Student: What is the target, and where does the binder sit?

Tutor: It is a DUF7710 domain-containing protein from Desulfovibrio cuneatus. The site spans a short helix, nearby loops and some strand residues. All structures and effects here are computational predictions, judged at the binding interface rather than measured.

Student: The target sequence is MIHSNEIIFVWVFTAPGGQFPGGVFHSKTAAEVWIKKYNLTGTLTKYPVNIGAFDFAVEKGWYKPKEGKYSSDFIAKFSCASMEHYHFEDGDYS

The starting design, a 75-residue minibinder, is NNLTDEELKEVLEAIADEVKEDVRKTYGGYLDLLQLDQVAKFFEMKLFSKYGIHVSAKNPVVNRIAQRAYEELLN

Predicted structure:
């Protein structure tokens, strides 16, 4: 089996105040088309596939690990500003 | 969009208590694990959700106010 080192990314859309994503897309362009179609307001964020946001942020140096055990809740809720994201208002980049 | 640094600072200071409460609600048992980049994101998202203001968490004014809020959360 040949193991690939290439990270695959998806684009996840969330509305302001929304608890759950409204869509997940394999390309930024696919997300843009859908956002424009419905004139959506929200945030489109790039996520790595099969890598948790906490682990990715540590790997990228966006989060500097501290000594000790991290709670599962902290890891599960992790987000940071360095993850690539874009705001949309009424279907257009803002 | 056209906010001066001083206008942006005033807005950020006005929402700072609300942002700190959002952070506590999300990470309340683990505040000592937070880092500035996470707190700054809360400010960016609150500016966007509450006022439609599009200013990056990397903006120096946002970062400065977020640093103060971060330090207050740790105390």
């Amino acid at each position: 089996m040949i193991h690939s080192n290439e990270i695959i990314f998806v684009w996840v859309f969330t509305a302001p105040g929304g608890q759950f994503p409204g869509g997940v897309f394999h390309s930024k362009t696919a997300a843009e088309v859908w956002i424009k179609k419905y004139n959506l307001t929200g945030t489109l964020t790039k996520y790595p596939v099969n890598i948790g946001a906490f682990d990715f942020a540590v790997e990228k140096g966006w989060y500097k690990p501290k000594e000790g055990k991290y709670s599962s809740d902290f890891i599960a809720k992790f987000s940071c500003a360095s993850m690539e994201h874009y705001h949309f208002e009424d279907g257009d980049y803002s | 969009n056209n906010l001066t640094d001083e206008e942006l600072k005033e807005v950020l200071e006005a929402i700072a208590d609300e942002v700190k409460e959002d952070v506590r609600k999300t990470y309340g048992g683990y505040l000592d694990l937070l880092q500035l980049d996470q707190v700054a994101k809360f400010f960016e998202m609150k500016l966007f959700s509450k006022y439609g203001i599009h200013v990056s968490a990397k903006n120096p004014v946002v970062n400065r106010i977020a640093q103060r809020a971060y330090e207050e959360l740790l105390n």

Tutor: Substituted residues are always the binder's, and the partners they touch are the target's. Each step is compared with the reference, the best design so far.

Student: First comes S49F/G52K. S49, in helix 2, grazes P16, and loop residue G52 grazes E89.

Tutor: Predicted affinity is essentially unchanged, so the reference stays. F49 rests against P16 and G42, but binder F48 loses G42, perhaps cancelling the gain.

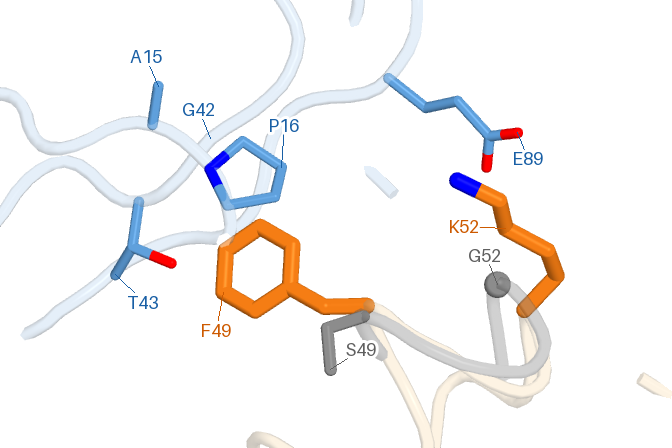
S49F/G52K near target P16, G42 and E89, with old side chains gray, new ones orange and target residues blue. Only one of the repeated predictions is pictured each time, with dashes for its possible hydrogen bonds; some don't hold up in repeat predictions, and the text doesn't count them.

Student: And Y30K/F48T? Loop residue Y30 lies against S71, D73 and F74, and F48 in helix 2 against G42 and H87.

Tutor: It underperforms badly in silico, with no reliable placement on the target. Losing either ring could be responsible.

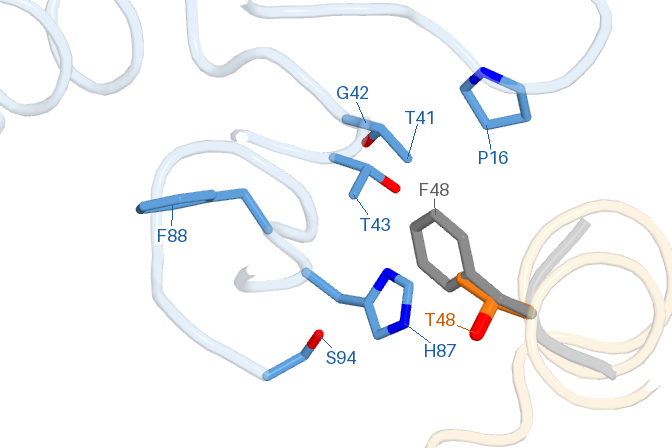
F48T, laid onto the earlier design's pose, near target G42 and H87.

Student: What about K41Q? This helix 2 lysine lies along S79, C80 and A81.

Tutor: The predicted effect is positive, making this the reference. Q41 keeps those contacts and hydrogen-bonds to S79 and the C80 backbone, so an amide seems well matched to this loop.

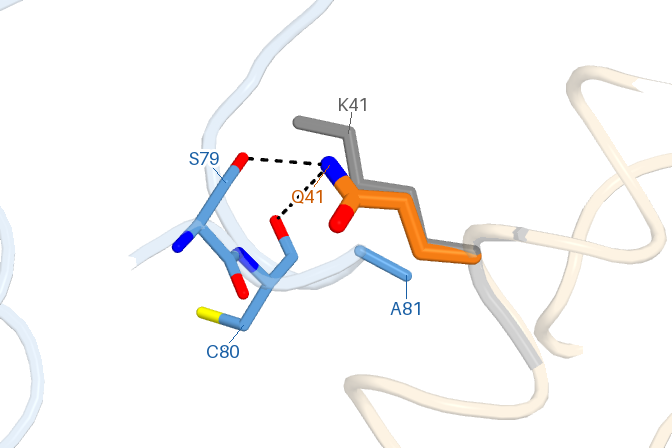
K41Q beside target S79, C80 and A81.

Student: D37Q? In helix 2, D37 touches C80 and hydrogen-bonds to the backbone of A81 and S82, and to the S82 side chain.

Tutor: That is expected to be a much weaker binder, and no dependable complex emerges. A short carboxylate probably fits these donors as a longer, neutral amide cannot.

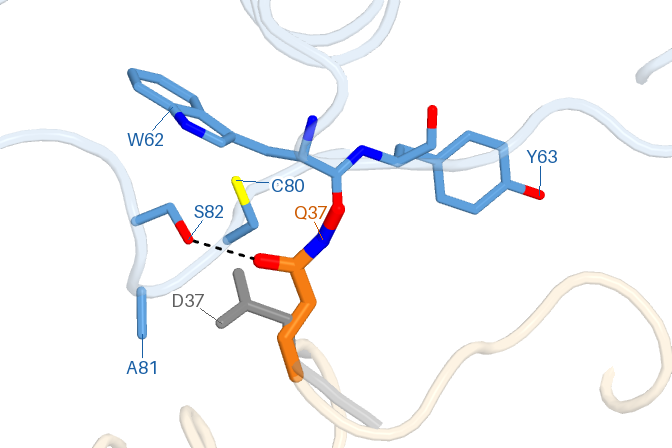
D37Q near target C80, A81 and S82.

Student: L33R/Q35L changes the loop before helix 2. L33 touches Y70 and F74, its backbone bonding to Y63. Q35 touches Y63 and K64 and bonds to the K64 backbone.

Tutor: Predicted affinity is far lower, and the placement is uncertain. Arginine may suit this lysine-rich region poorly, and leucine cannot make the amide's hydrogen bond, but their effects are inseparable.

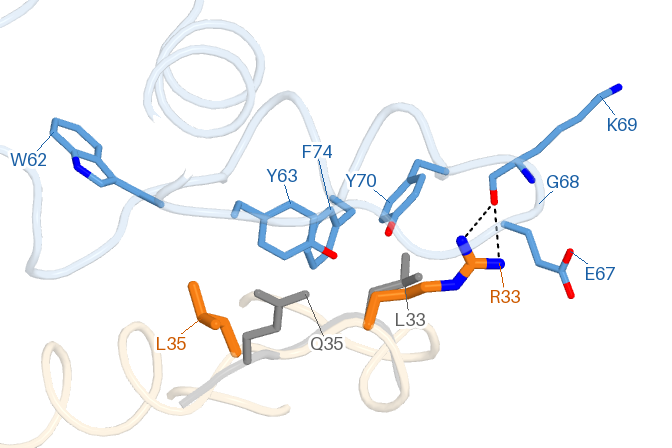
L33R/Q35L near target Y63, Y70 and F74.

Student: How about L33G/Q38L? Besides L33 on its rings, that replaces Q38 of helix 2, which meets Y63, F78 and C80.

Tutor: The predicted effect is strongly negative, without a trustworthy bound structure. Lost contact at 33 or lost polarity at 38 might explain it.

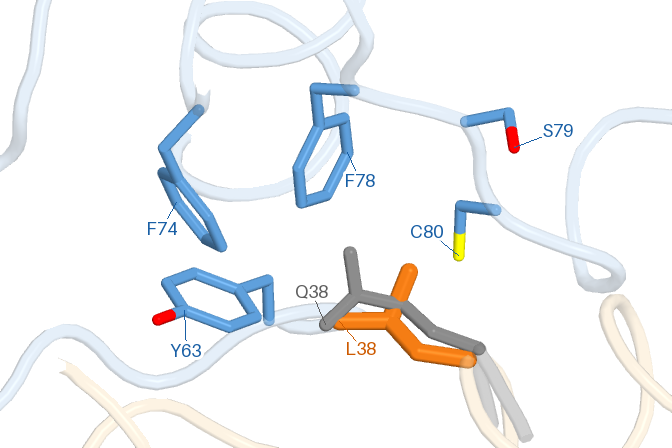
Q38L among target Y63, F78 and C80.

Student: A57S alters a loop alanine that only brushes A81.

Tutor: It underperforms in silico. Serine also just brushes A81, while binder E44 loses some contact with H85 and M45 gains T43. These shifts offer no clear explanation.

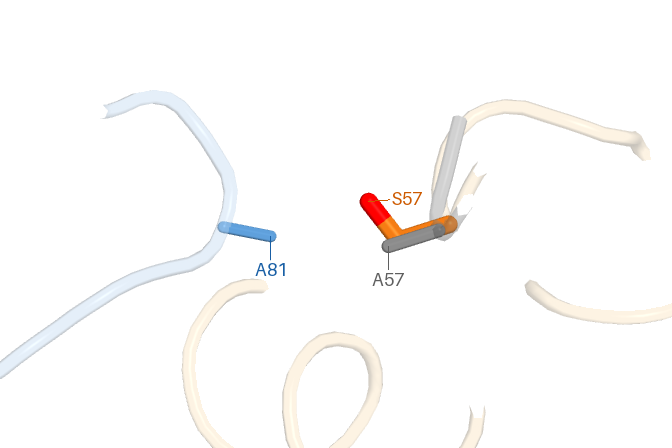
A57S beside target A81.

Student: Y30F/L34I? In the reference, Y30 also hydrogen-bonds to D73, and neighboring loop residue L34 skims K66.

Tutor: It performs about equally in silico and is not kept. F30 retains the S71, D73 and F74 contacts, suggesting the hydroxyl is dispensable. I34 stays peripheral.

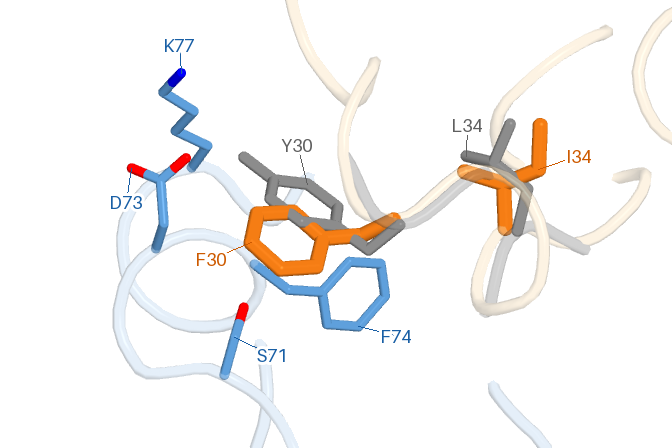
Y30F/L34I near target S71, D73 and F74.

Student: And L33G alone, removing the side chain that meets Y70 and F74?

Tutor: Predicted affinity is lower. The backbone bond to Y63 survives, but the ring contacts vanish, a likely cause. The drop is smaller than with L33G/Q38L, implying that Q38L adds harm there.

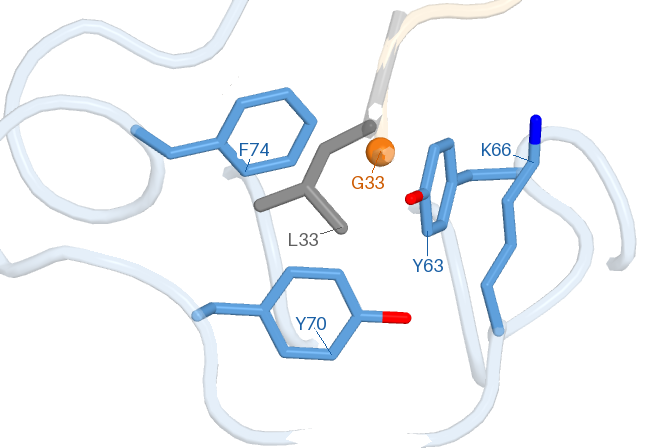
L33G near target Y63, Y70 and F74.

Student: Next is T26W/N63Q. In helix 1, the T26 backbone bonds to K77. Binder N63, in helix 3, has no lasting partner.

Tutor: The pair outperforms the reference in silico and replaces it. W26 keeps that bond, lies against K77 and adds a hydrogen bond to its backbone. Q63 stays clear of the target, so tryptophan is the likelier contributor, though it is not isolated.

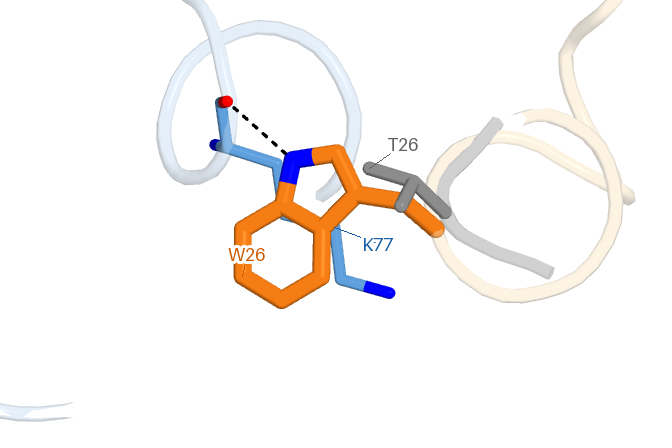
T26W beside target K77.

Student: Q35E, at the glutamine that touches Y63 and bonds to the K64 backbone?

Tutor: The predicted effect is negative. E35 keeps those contacts and even forms a salt bridge with K66, so the contacts do not explain it. Stripping water from a charge may cost more than the bridge returns.

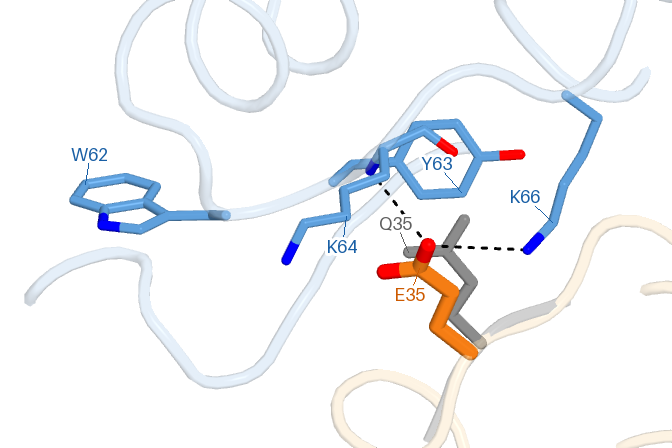
Q35E near target Y63, K64 and K66.

Student: What of L33E/L74Q? L33 still meets Y63, Y70 and F74, while binder L74, in helix 3, has no consistent contact.

Tutor: This is expected to be a stronger binder and becomes the reference. E33 preserves leucine's contacts and hydrogen-bonds to the side chain and backbone of S71. Binder F48 and S49 also gain P16. Glutamate plausibly covers the rings with its stem while its tip accepts bonds, though Q74, still away from the target, could contribute.

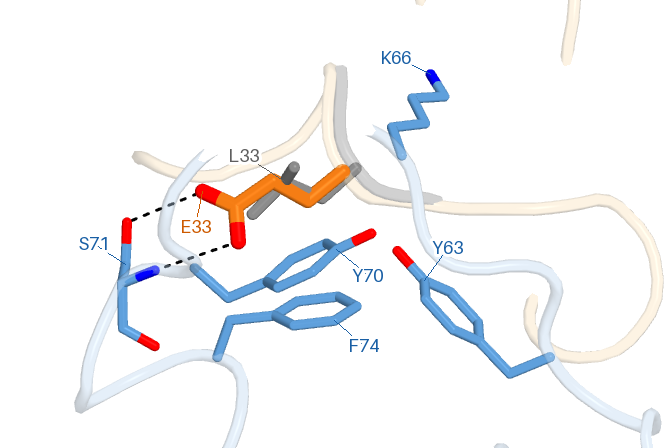
L33E near target Y70, S71 and F74.

Student: Q41Y replaces the amide bonded to S79 and C80.

Tutor: Predicted affinity falls. Tyrosine reaches H85 but loses those bonds, and binder D37 loses bonds to A81 and S82. Extra surface apparently cannot replace that polar network.

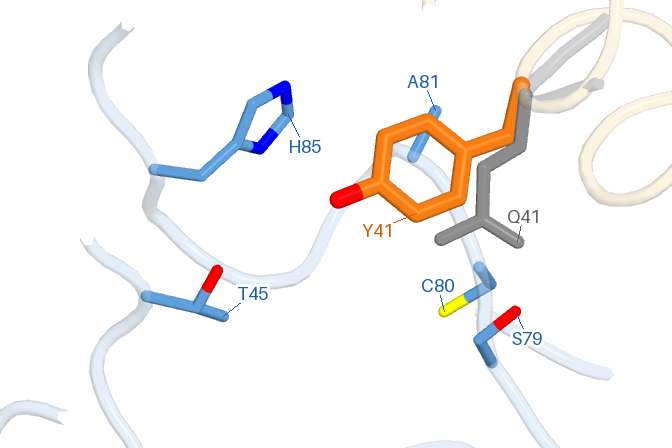
Q41Y near target S79, C80, A81 and H85.

Student: E33Q/D37S? These are the acids bonded to S71 and to A81 and S82, respectively.

Tutor: It underperforms severely in silico, with no credible docked arrangement. Removing both carboxylates probably loosens separate anchors, though their shares are unknown.

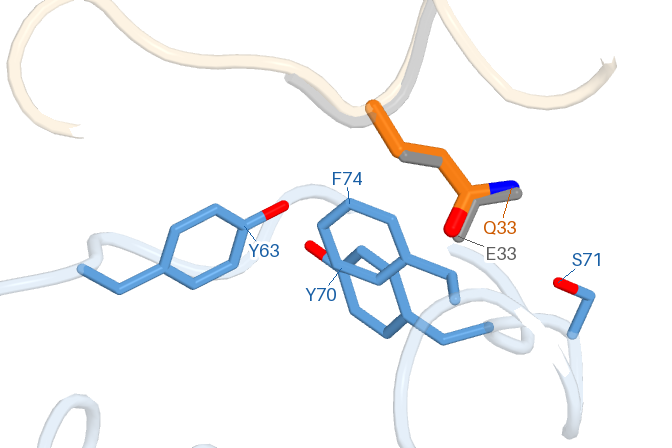
E33Q near target Y70, S71 and F74.

Student: And E33Q/F48M, changing the S71 partner and the ring against P16, G42 and H87?

Tutor: Predicted affinity is much lower. Q33 keeps its ring contacts but loses S71, and M48 retains only H87. Either loss could matter.

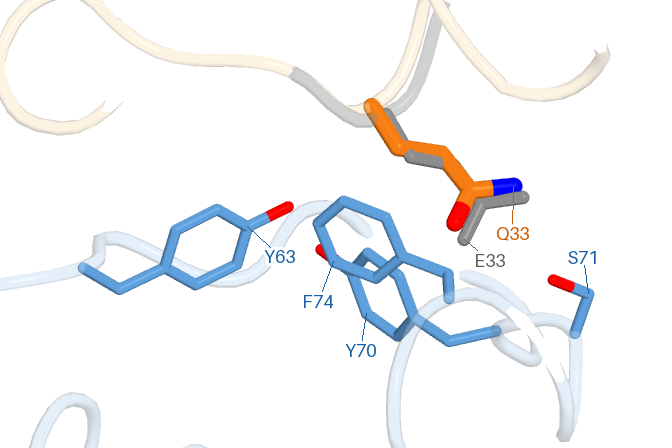
E33Q beside target Y63, Y70, S71 and F74.

Student: M45S? This helix 2 methionine rests on T43 and H87.

Tutor: That is expected to be a weaker binder. Serine makes no lasting contact, presumably being too short to reach these strands.

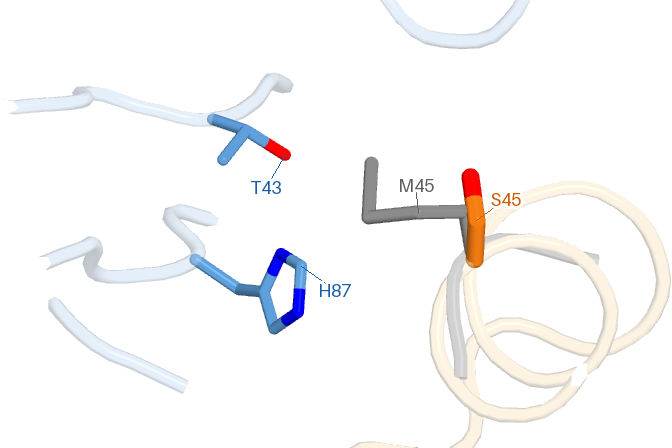
M45S near target T43 and H87.

Student: Y30H swaps the ring that lies by S71, D73 and F74.

Tutor: The predicted effect is neutral, so tyrosine stays. Histidine touches D73 and F74 and hydrogen-bonds to S71 and D73, suggesting that various rings serve here.

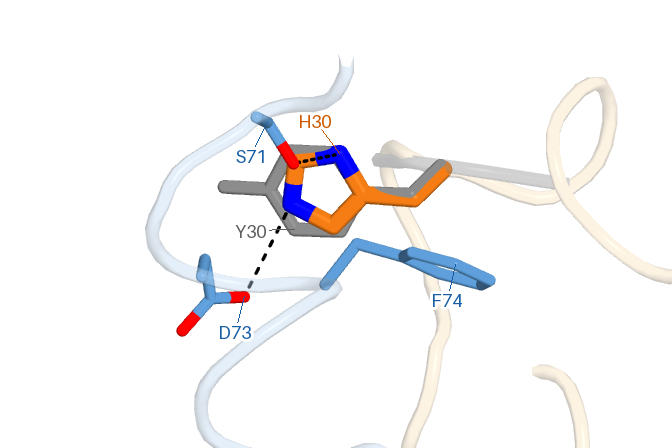
Y30H beside target S71, D73 and F74.

Student: Y27M/A57M? Y27, in helix 1, touches F74 and K77 and bonds to the K77 and S79 backbones. A57 skims A81.

Tutor: The predicted effect is heavily negative, and the binder's position is unresolved. Methionine lacks tyrosine's ring and hydroxyl, but added bulk at 57 may also hurt.

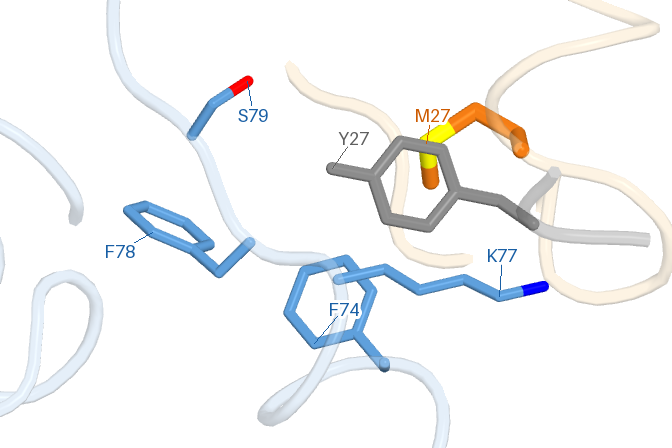
Y27M near target F74, K77 and S79.

Student: K58H changes a loop lysine that touches and hydrogen-bonds to S82.

Tutor: It outperforms the reference in silico and is kept. Histidine makes the same contacts, so they leave the gain unexplained.

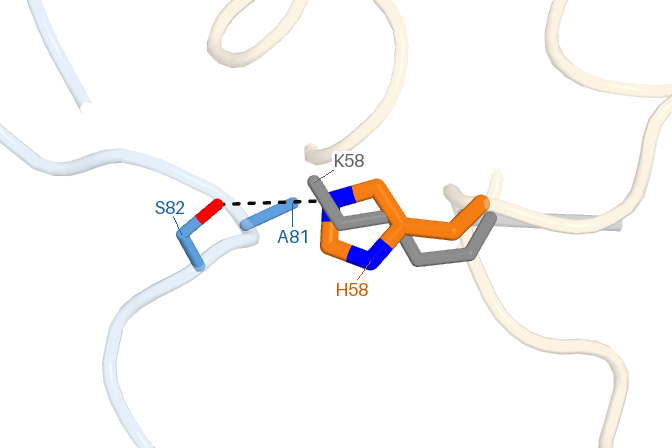
K58H near target A81 and S82.

Student: Which design is best overall?

Tutor: That one, carrying T26W/L33E/K41Q/K58H/N63Q/L74Q. Its predicted affinity is far higher than the starting design's, and its interface is modelled with confidence.

Its sequence is NNLTDEELKEVLEAIADEVKEDVRKWYGGYLDELQLDQVAQFFEMKLFSKYGIHVSAHNPVVQRIAQRAYEELQN

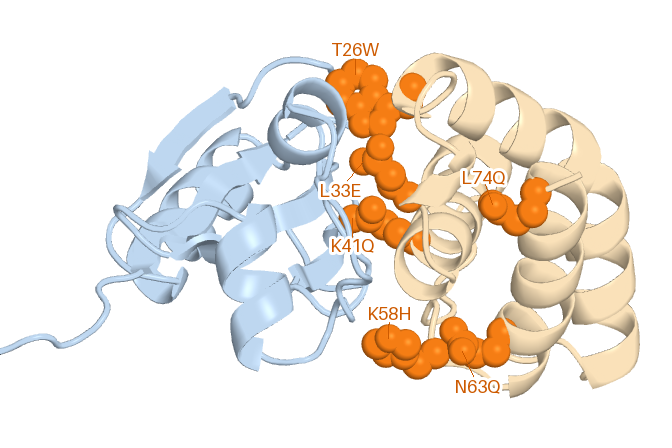
The final complex, with the target pale blue, the binder pale orange and side chains differing from the start as orange spheres.

Student: So what does this target want from a binder?

Tutor: Along the target's S79 to S82 loop, the predictions favor precise hydrogen bonding, with aspartate at binder position 37, glutamine at 41 and histidine at 58. Against its strands, they favor a long nonpolar side chain at 45 and probably phenylalanine at 48.

Around target F74 and K77, they favor a ring at 30, where several kinds serve. Tryptophan at 26, tyrosine at 27, glutamate at 33 and glutamine at 38 also look preferred, though that evidence comes from paired substitutions.

They disfavor glutamine at 37, tyrosine at 41, glycine at 33, serine at 45 or 57, and glutamate at 35. An added salt bridge or a larger contact surface does not by itself raise predicted affinity.